Nanobody against a phage DUF1828 domain: substitutions at the interface, step by step

The surface that the binder covers is a mixed one. A helix supplies aromatic and polar side chains, neighbouring strands add a few more contacts, and two loops bring acidic residues. The target is a DUF1828 domain-containing protein from Caudoviricetes sp., the tailed phages, and the sequence shown may be only one domain of it. The binder is a nanobody of 117 residues. Nothing here has been tested in a lab: the structures are computed, and each effect is called from how a structure prediction model rates the interface. Both chains are numbered sequentially from their first residue, so the nanobody numbers may differ from the usual antibody schemes.

Target sequence: MMTQTNTSKLTEDWQYRLPYAASFDQVNDSCIRFHSSLPDIFDDEYTLLIKLQPTAYVITDQGYTIWNLQTKGFQFYRLDTLSKQRIKNFLNINQVVLSIANDELSKTVFTSKDVPGALNAVLSAMIKIVDVYHRNF

Starting design: QVQLVESGGGLVQAGDSLRLSCAASGRTDSIYAMGWFRQAPGKERERVASIFLDDGITDYADSVKGRFTISRDNAKRTLYLQMNTLKPEDTAVYYCAAKAKGRKDYWGQGTQVTVSS

Predicted starting complex, target first:
Amino acid sequence: MMTQTNTSKLTEDWQYRLPYAASFDQVNDSCIRFHSSLPDIFDDEYTLLIKLQPTAYVITDQGYTIWNLQTKGFQFYRLDTLSKQRIKNFLNINQVVLSIANDELSKTVFTSKDVPGALNAVLSAMIKIVDVYHRNF
Amino acid sequence: QVQLVESGGGLVQAGDSLRLSCAASGRTDSIYAMGWFRQAPGKERERVASIFLDDGITDYADSVKGRFTISRDNAKRTLYLQMNTLKPEDTAVYYCAAKAKGRKDYWGQGTQVTVSS
Repeated sequence: MMTQTNTSKLTEDWQYRLPYAASFDQVNDSCIRFHSSLPDIFDDEYTLLIKLQPTAYVITDQGYTIWNLQTKGFQFYRLDTLSKQRIKNFLNINQVVLSIANDELSKTVFTSKDVPGALNAVLSAMIKIVDVYHRNF
Repeated sequence: QVQLVESGGGLVQAGDSLRLSCAASGRTDSIYAMGWFRQAPGKERERVASIFLDDGITDYADSVKGRFTISRDNAKRTLYLQMNTLKPEDTAVYYCAAKAKGRKDYWGQGTQVTVSS
């Protein structure tokens, strides 16, 4: 397990790089929540979880993107092959993994300096999937 | 395979508290997340709160943060939503939901919560 990460430090580092109201709060000893300040499909902010592992940082949406869309009637498994391939290509370009077991979007990085980029990559993947929903609804 | 049954809804006054319960039965071993959703008349269903069963991590809609608390009992078969400082805008049918392996979603039939001013 990594040493405890100071959320005040993460907040300061993020705010200098991305001046809009993103923030971090400690969920437990090994997890920090990122608040993007961007509205999701429920008008709540998009959030991501940063899991602090012994040698890595795992950035994840916990599967919420697809779960939330399913509550609005989105049937991800009913997308045509071209839409599925477009999502897969976008995820590959951003190096984001979609788990077929639990619909989790995630990216793993190995230094703290790479965390802002991984947050942006997973956030972009979440937004891309929402855009595909809007085009097919 | 999984059945969810909500209870605890009712008519209350603004400022009151209510506790919703959701009993899960059947093949519950595959459930990895549970949550509460609500639908007000004329509106789309929205998430209220959710919890992941392996690590206990919770999440809340902005409109209920600080007022509502999601939890589950020691047997891990009953999900609760403690709703404090209720407002008329909390009036809705509240649904229990579960997410299971294999991209399976389960829903209860809902329980009505009505908050009068």

In the starting model, the target's W67 is a hub. The binder's A33 (CDR1), F37 (framework) and K99 (CDR3) all pack against it, and K99 also forms a salt bridge with the target's D103. Y32 in CDR1 hydrogen-bonds to the backbone of the target's N102. In CDR2, S50 hydrogen-bonds to the target's Y64, and F52 packs on Q62 and Y64. At the edge, E44 pairs with the target's K72, while D62 sits near the target's D44 and E45, where like charges meet. Each step below is made on the best design so far, which at first is this one.

Step 1 is the substitution R103Y, in CDR3. Here R103Y is predicted to lower binding by a wide margin, so the best design so far stays as it was. R103 makes only light contact with the target's I100, A101 and D103, and with tyrosine the model no longer places the binder with confidence. Such slight contacts don't explain so large a drop.

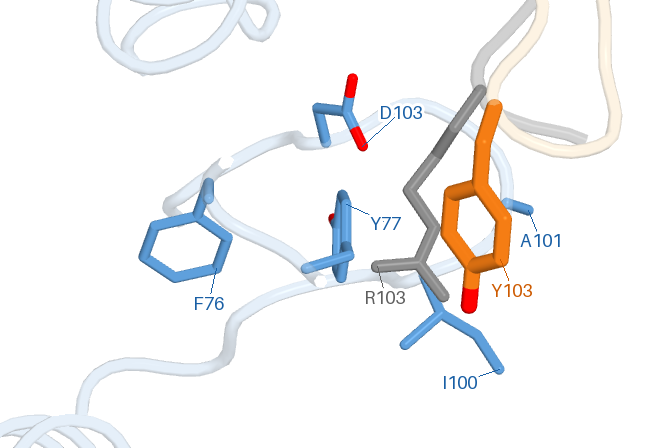
Close-up of R103Y with the target's F76, Y77, I100, A101 and D103; the old side chain is gray, the new one orange and the target's residues blue. Here and below, any dashes link polar atoms that lie close in one sampled model; the discussion ignores those that don't recur across predictions.

Step 2 is the substitution K99W, also in CDR3. Predicted interface quality for K99W against the target: likely far worse than that of the best design so far, which is kept. K99 packs on the target's W67 and forms a salt bridge with D103. The variant has no reliable pose. A likely reason is charge: tryptophan is aromatic but neutral, so it can't replace lysine as a partner for the acidic D103.

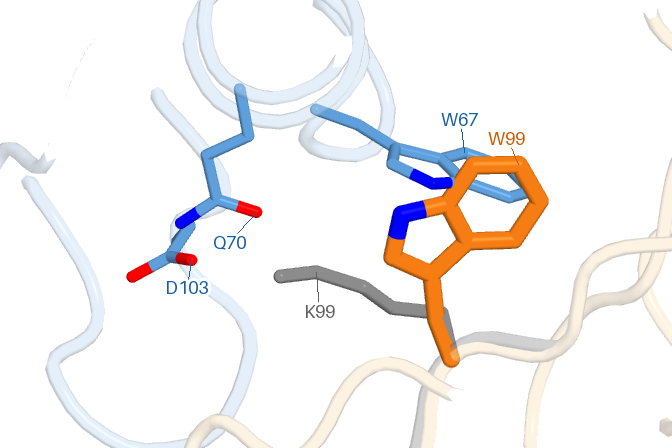
Close-up of K99W, laid onto the earlier design's pose, with the target's W67, Q70 and D103.

Step 3 is the substitution D105G, near the end of CDR3. Think of D105G as a predicted downgrade to binding, and a plain one; it is not carried forward. D105 lightly touches the target's W67 and Q70, and G105 has no lasting contact with the target. The binder's R103 gains a salt bridge with the target's D103, but that doesn't rescue the prediction. Glycine has no side chain to offer the target here, which may be the cost.

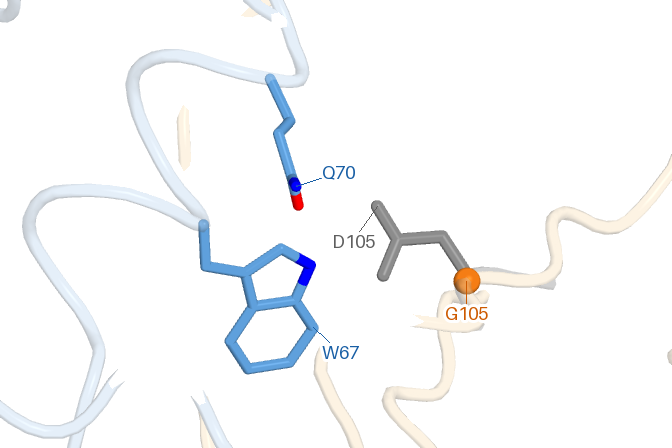
Close-up of D105G with the target's W67 and Q70.

Step 4 is the substitution F52Y, in CDR2. Applied to the best design so far, F52Y is expected to disfavor binding, so F52 stays. The new tyrosine still packs on the target's Q62 and Y64 and adds a hydrogen bond to the backbone of Q62. Meanwhile the binder's R47, in the framework, stops packing on Y64. With one contact gained and one lost, the contacts don't settle why the variant does worse.

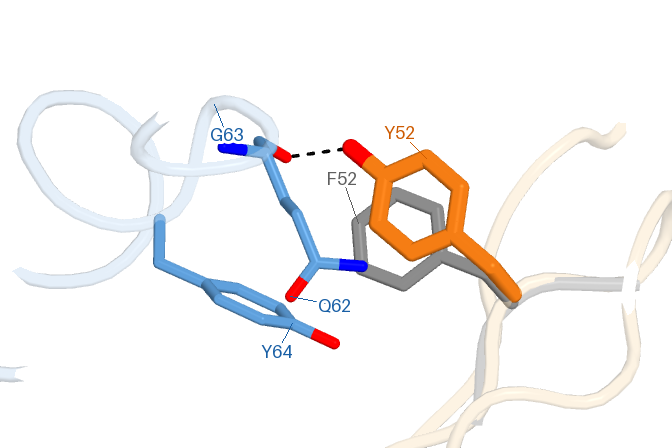
Close-up of F52Y with the target's Q62, G63 and Y64.

Step 5 is the substitution S50I, in CDR2. Here S50I is predicted to lower binding, and the best design so far is unchanged. S50 hydrogen-bonds to the target's Y64 and packs on it. I50 packs on both Y64 and W67 but, being nonpolar, can't make that hydrogen bond, which may be why it falls short. The binder's R47 gains a salt bridge with the target's D44 and a hydrogen bond to Y64, while F52 loses its packing on Y64.

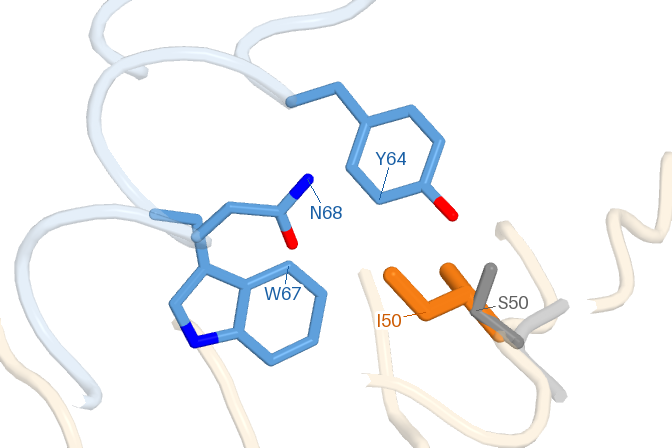
Close-up of S50I with the target's Y64, W67 and N68.

Step 6 is the substitution G35S, in CDR1. Predicted interface quality for G35S against the target: likely far worse than that of the best design so far, which again stays. G35 lies lightly against the target's W67, and with serine the model finds no pose it trusts. The change adds only a small polar side chain, so the spot may simply have no room for one.

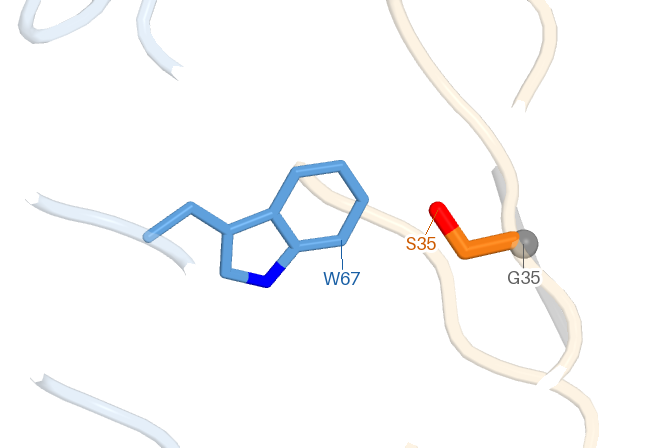
Close-up of G35S with the target's W67.

Step 7 is the substitution F52H, at the CDR2 position already tried as tyrosine. Think of F52H as a predicted upgrade to binding; it is carried forward as the new best design so far. H52 keeps the packing on the target's Q62 and Y64, and hydrogen-bonds both to the backbone of Q62 and to Y64. R47 loses its packing on Y64, just as it does with F52Y. The hydrogen bond to Y64 is what histidine has and tyrosine lacked, so it may make the difference.

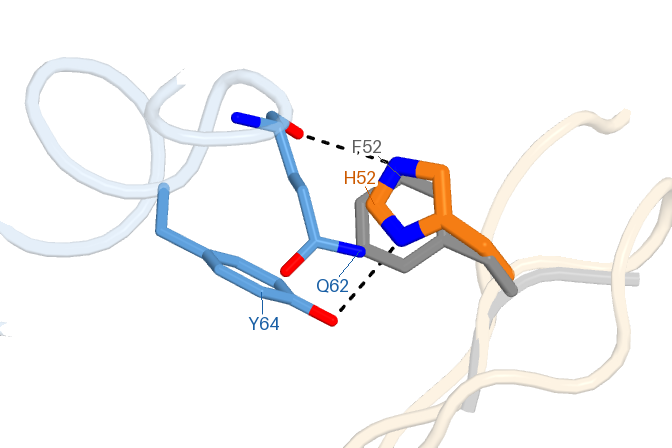
Close-up of F52H with the target's Q62 and Y64.

Step 8 pairs two substitutions, S50T in CDR2 and R103G in CDR3. Applied to the best design so far, S50T with R103G is predicted to be about binding-neutral, and the pair is not kept. T50 preserves the hydrogen bond to the target's Y64 and also packs on W67. R103 packs on the target's Y77 in the current design, and G103 makes only slight contact there. Y32 gains a hydrogen bond to the target's D103, and I57 loses its packing on L49. The two effects can't be separated: both may be small, or one may offset the other.

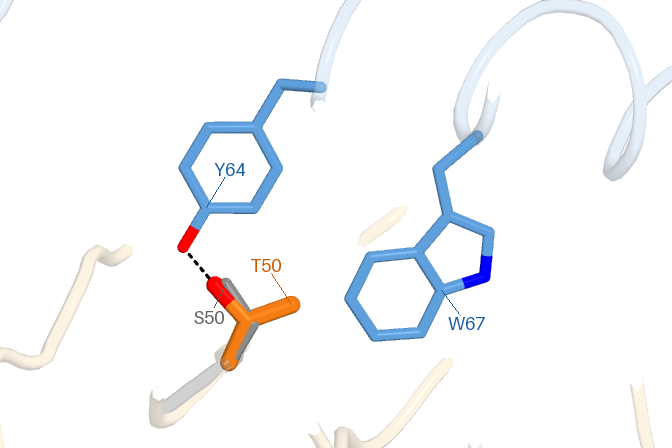
Close-up of S50T with the target's Y64 and W67.

Step 9 is the substitution Y32E, in CDR1. Here Y32E is predicted to lower binding by a wide margin, so Y32 remains. Y32 packs on the target's N102 and hydrogen-bonds to its backbone. The variant has no dependable pose. Glutamate gives up the aromatic ring and brings a negative charge close to the target's acidic D103, a probable source of repulsion.

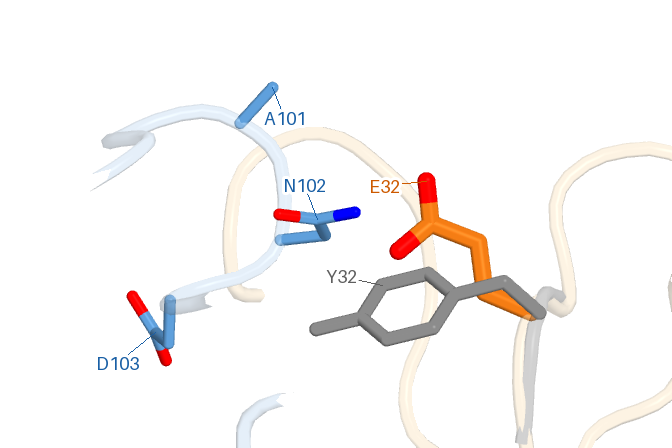
Close-up of Y32E, laid onto the earlier design's pose, with the target's A101, N102 and D103.

Step 10 pairs G35N in CDR1 with R103K in CDR3. Predicted interface quality for G35N with R103K against the target: likely far worse than that of the best design so far, which is kept. Neither new residue has a trustworthy position in the model. R103K keeps the positive charge, while G35N puts a larger side chain beside the target's W67, where serine alone already did badly. Crowding at position 35 is therefore a reasonable suspect, though the pair doesn't prove it.

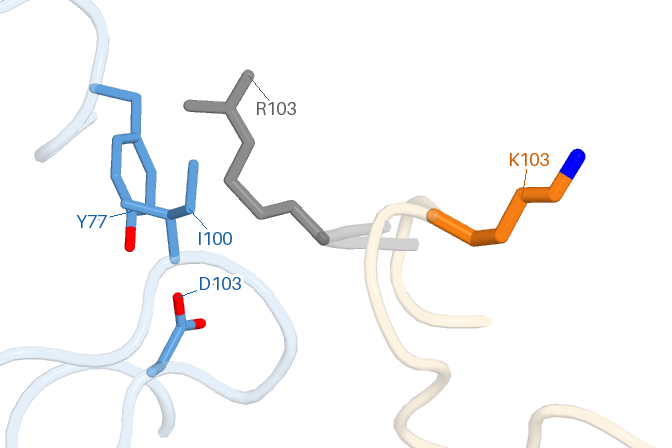
Close-up of R103K, laid onto the earlier design's pose, with the target's Y77, I100 and D103.

Step 11 pairs A33V in CDR1 with D105E in CDR3. Think of A33V with D105E as a predicted upgrade to binding; both are carried forward in the new best design so far. V33 packs on the target's W67, as alanine did. E105 hydrogen-bonds to W67, where aspartate made only light contact, perhaps because its side chain is longer. The binder's K65 also gains a salt bridge with the target's E45. How much each substitution contributes is unknown.

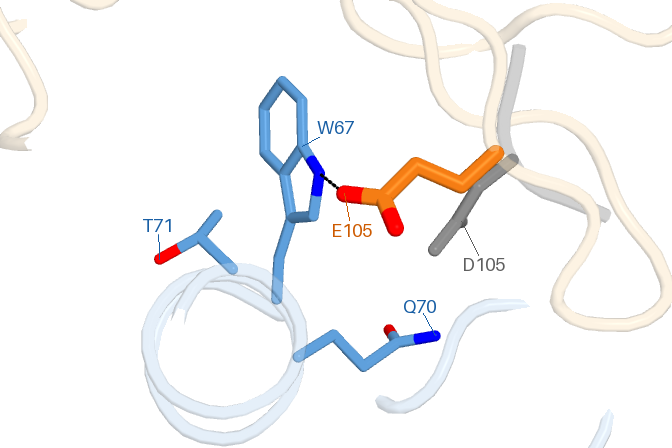
Close-up of D105E with the target's W67, Q70 and T71.

Step 12 is the substitution E105L, at the same CDR3 position. Applied to the best design so far, E105L is predicted to favor binding, and it becomes part of the new best. The hydrogen bond to the target's W67 goes, and L105 instead packs on W67, Q70 and T71. A nonpolar side chain probably suits the broad aromatic face of W67. Elsewhere, R47 gains a salt bridge with the target's D44, and the backbone of R103 hydrogen-bonds to Q70.

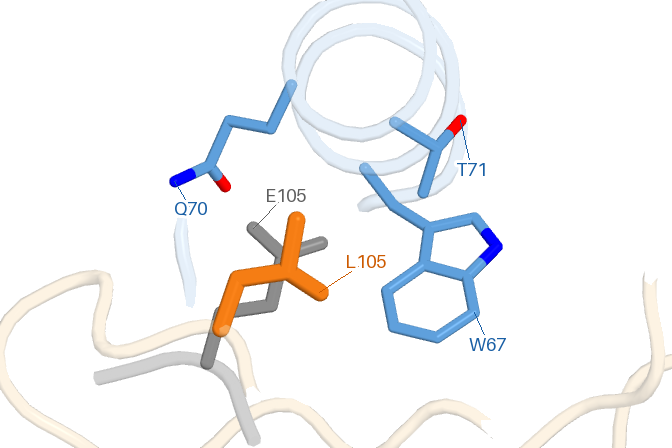
Close-up of E105L with the target's W67, Q70 and T71.

Step 13 pairs K99L with L105W, both in CDR3. Here K99L with L105W is predicted to lower binding by a wide margin, and the best design so far stands. K99 now packs on the target's W67 and Q70, hydrogen-bonds to Q70 and pairs with D103; L105 packs on W67, Q70 and T71. The double variant has no confident placement. Leucine can't keep the charge pairing with D103, which may account for much of the drop, but the effect of the bulkier W105 can't be told apart.

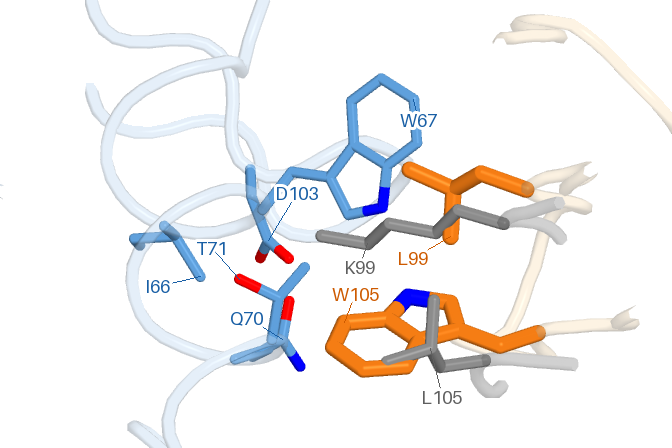
Close-up of L105W and K99L with the target's I66, W67, Q70, T71 and D103.

Step 14 pairs V33Y in CDR1 with K99S in CDR3. Predicted interface quality for V33Y with K99S against the target: likely far worse than that of the best design so far, which is retained. Y33 gains contacts, packing on the target's Q62, G63, Y64 and W67 and hydrogen-bonding to the backbone of Q62 and G63. S99 keeps only the packing on W67. Y32 loses its hydrogen bond to N102, and H52 loses both of its own, while R103 picks up contacts with Y77. Losing the lysine's charge opposite D103 is a likely part of the cost, but V33Y may share it.

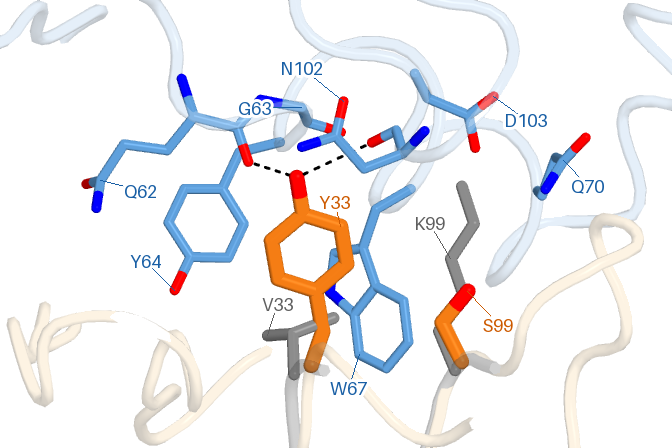
Close-up of V33Y and K99S with the target's Q62, G63, Y64, W67, Q70, N102 and D103.

Step 15 is the substitution H52R, in CDR2. Think of H52R as a predicted downgrade to binding; H52 stays. R52 still packs on the target's Q62 and Y64 and hydrogen-bonds to the backbone of Q62, and it adds a salt bridge with the target's E104. Its contact with Y64 is now a hydrogen bond from its own backbone, not its side chain. S50 and I57 gain contacts, but Y32 loses its hydrogen bond to N102, and R103 loses its contacts with Q70 and F76. The new charge pair apparently doesn't make up for these losses.

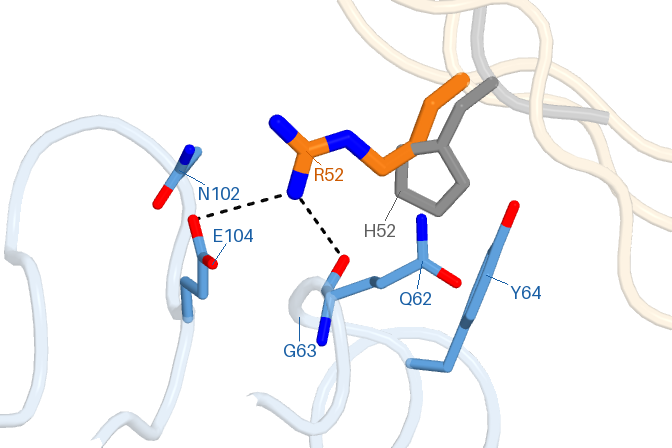
Close-up of H52R with the target's Q62, G63, Y64, N102 and E104.

The overall best is the design reached with E105L. It differs from the start by A33V, F52H and D105L, and is predicted to bind far better than the starting design, with a confidently modelled interface.

Final design: QVQLVESGGGLVQAGDSLRLSCAASGRTDSIYVMGWFRQAPGKERERVASIHLDDGITDYADSVKGRFTISRDNAKRTLYLQMNTLKPEDTAVYYCAAKAKGRKLYWGQGTQVTVSS

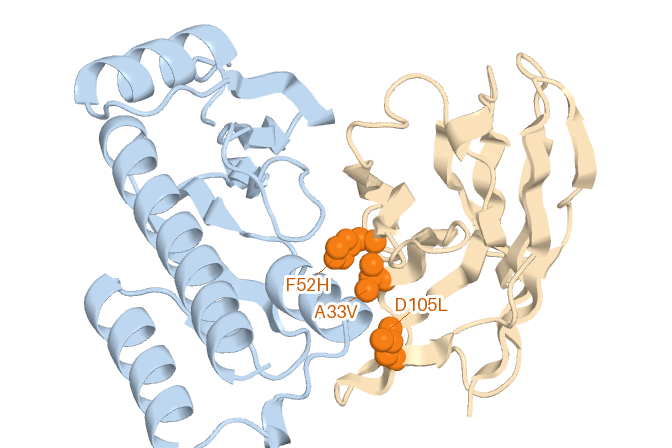
The whole final complex, with the target pale blue, the binder pale orange and the side chains that differ from the start shown as orange spheres.

What this target seems to want, as far as the predictions go, is a binder that fits closely around W67 and answers the acidic D103. Position 99 favors lysine: every neutral replacement does far worse, though only tryptophan was tried alone. Position 105 favors a nonpolar side chain of moderate size, with leucine ahead of glutamate and glycine worse than aspartate; tryptophan there is unresolved. Position 52 favors histidine, a ring that can also hydrogen-bond to Y64, over phenylalanine, tyrosine or arginine. Position 32 favors tyrosine at N102, and an acid there is best avoided. Position 35 favors glycine, since both larger residues accompany a collapse, one of them in a pair. Position 50 favors a small hydroxyl residue: serine is safe, threonine looks tolerable, and isoleucine is worse. Valine at 33 is compatible with the best design, but its own share is unknown. Position 103 is the least understood: tyrosine does far worse, yet glycine comes through in a neutral pair, so keeping arginine is the cautious choice.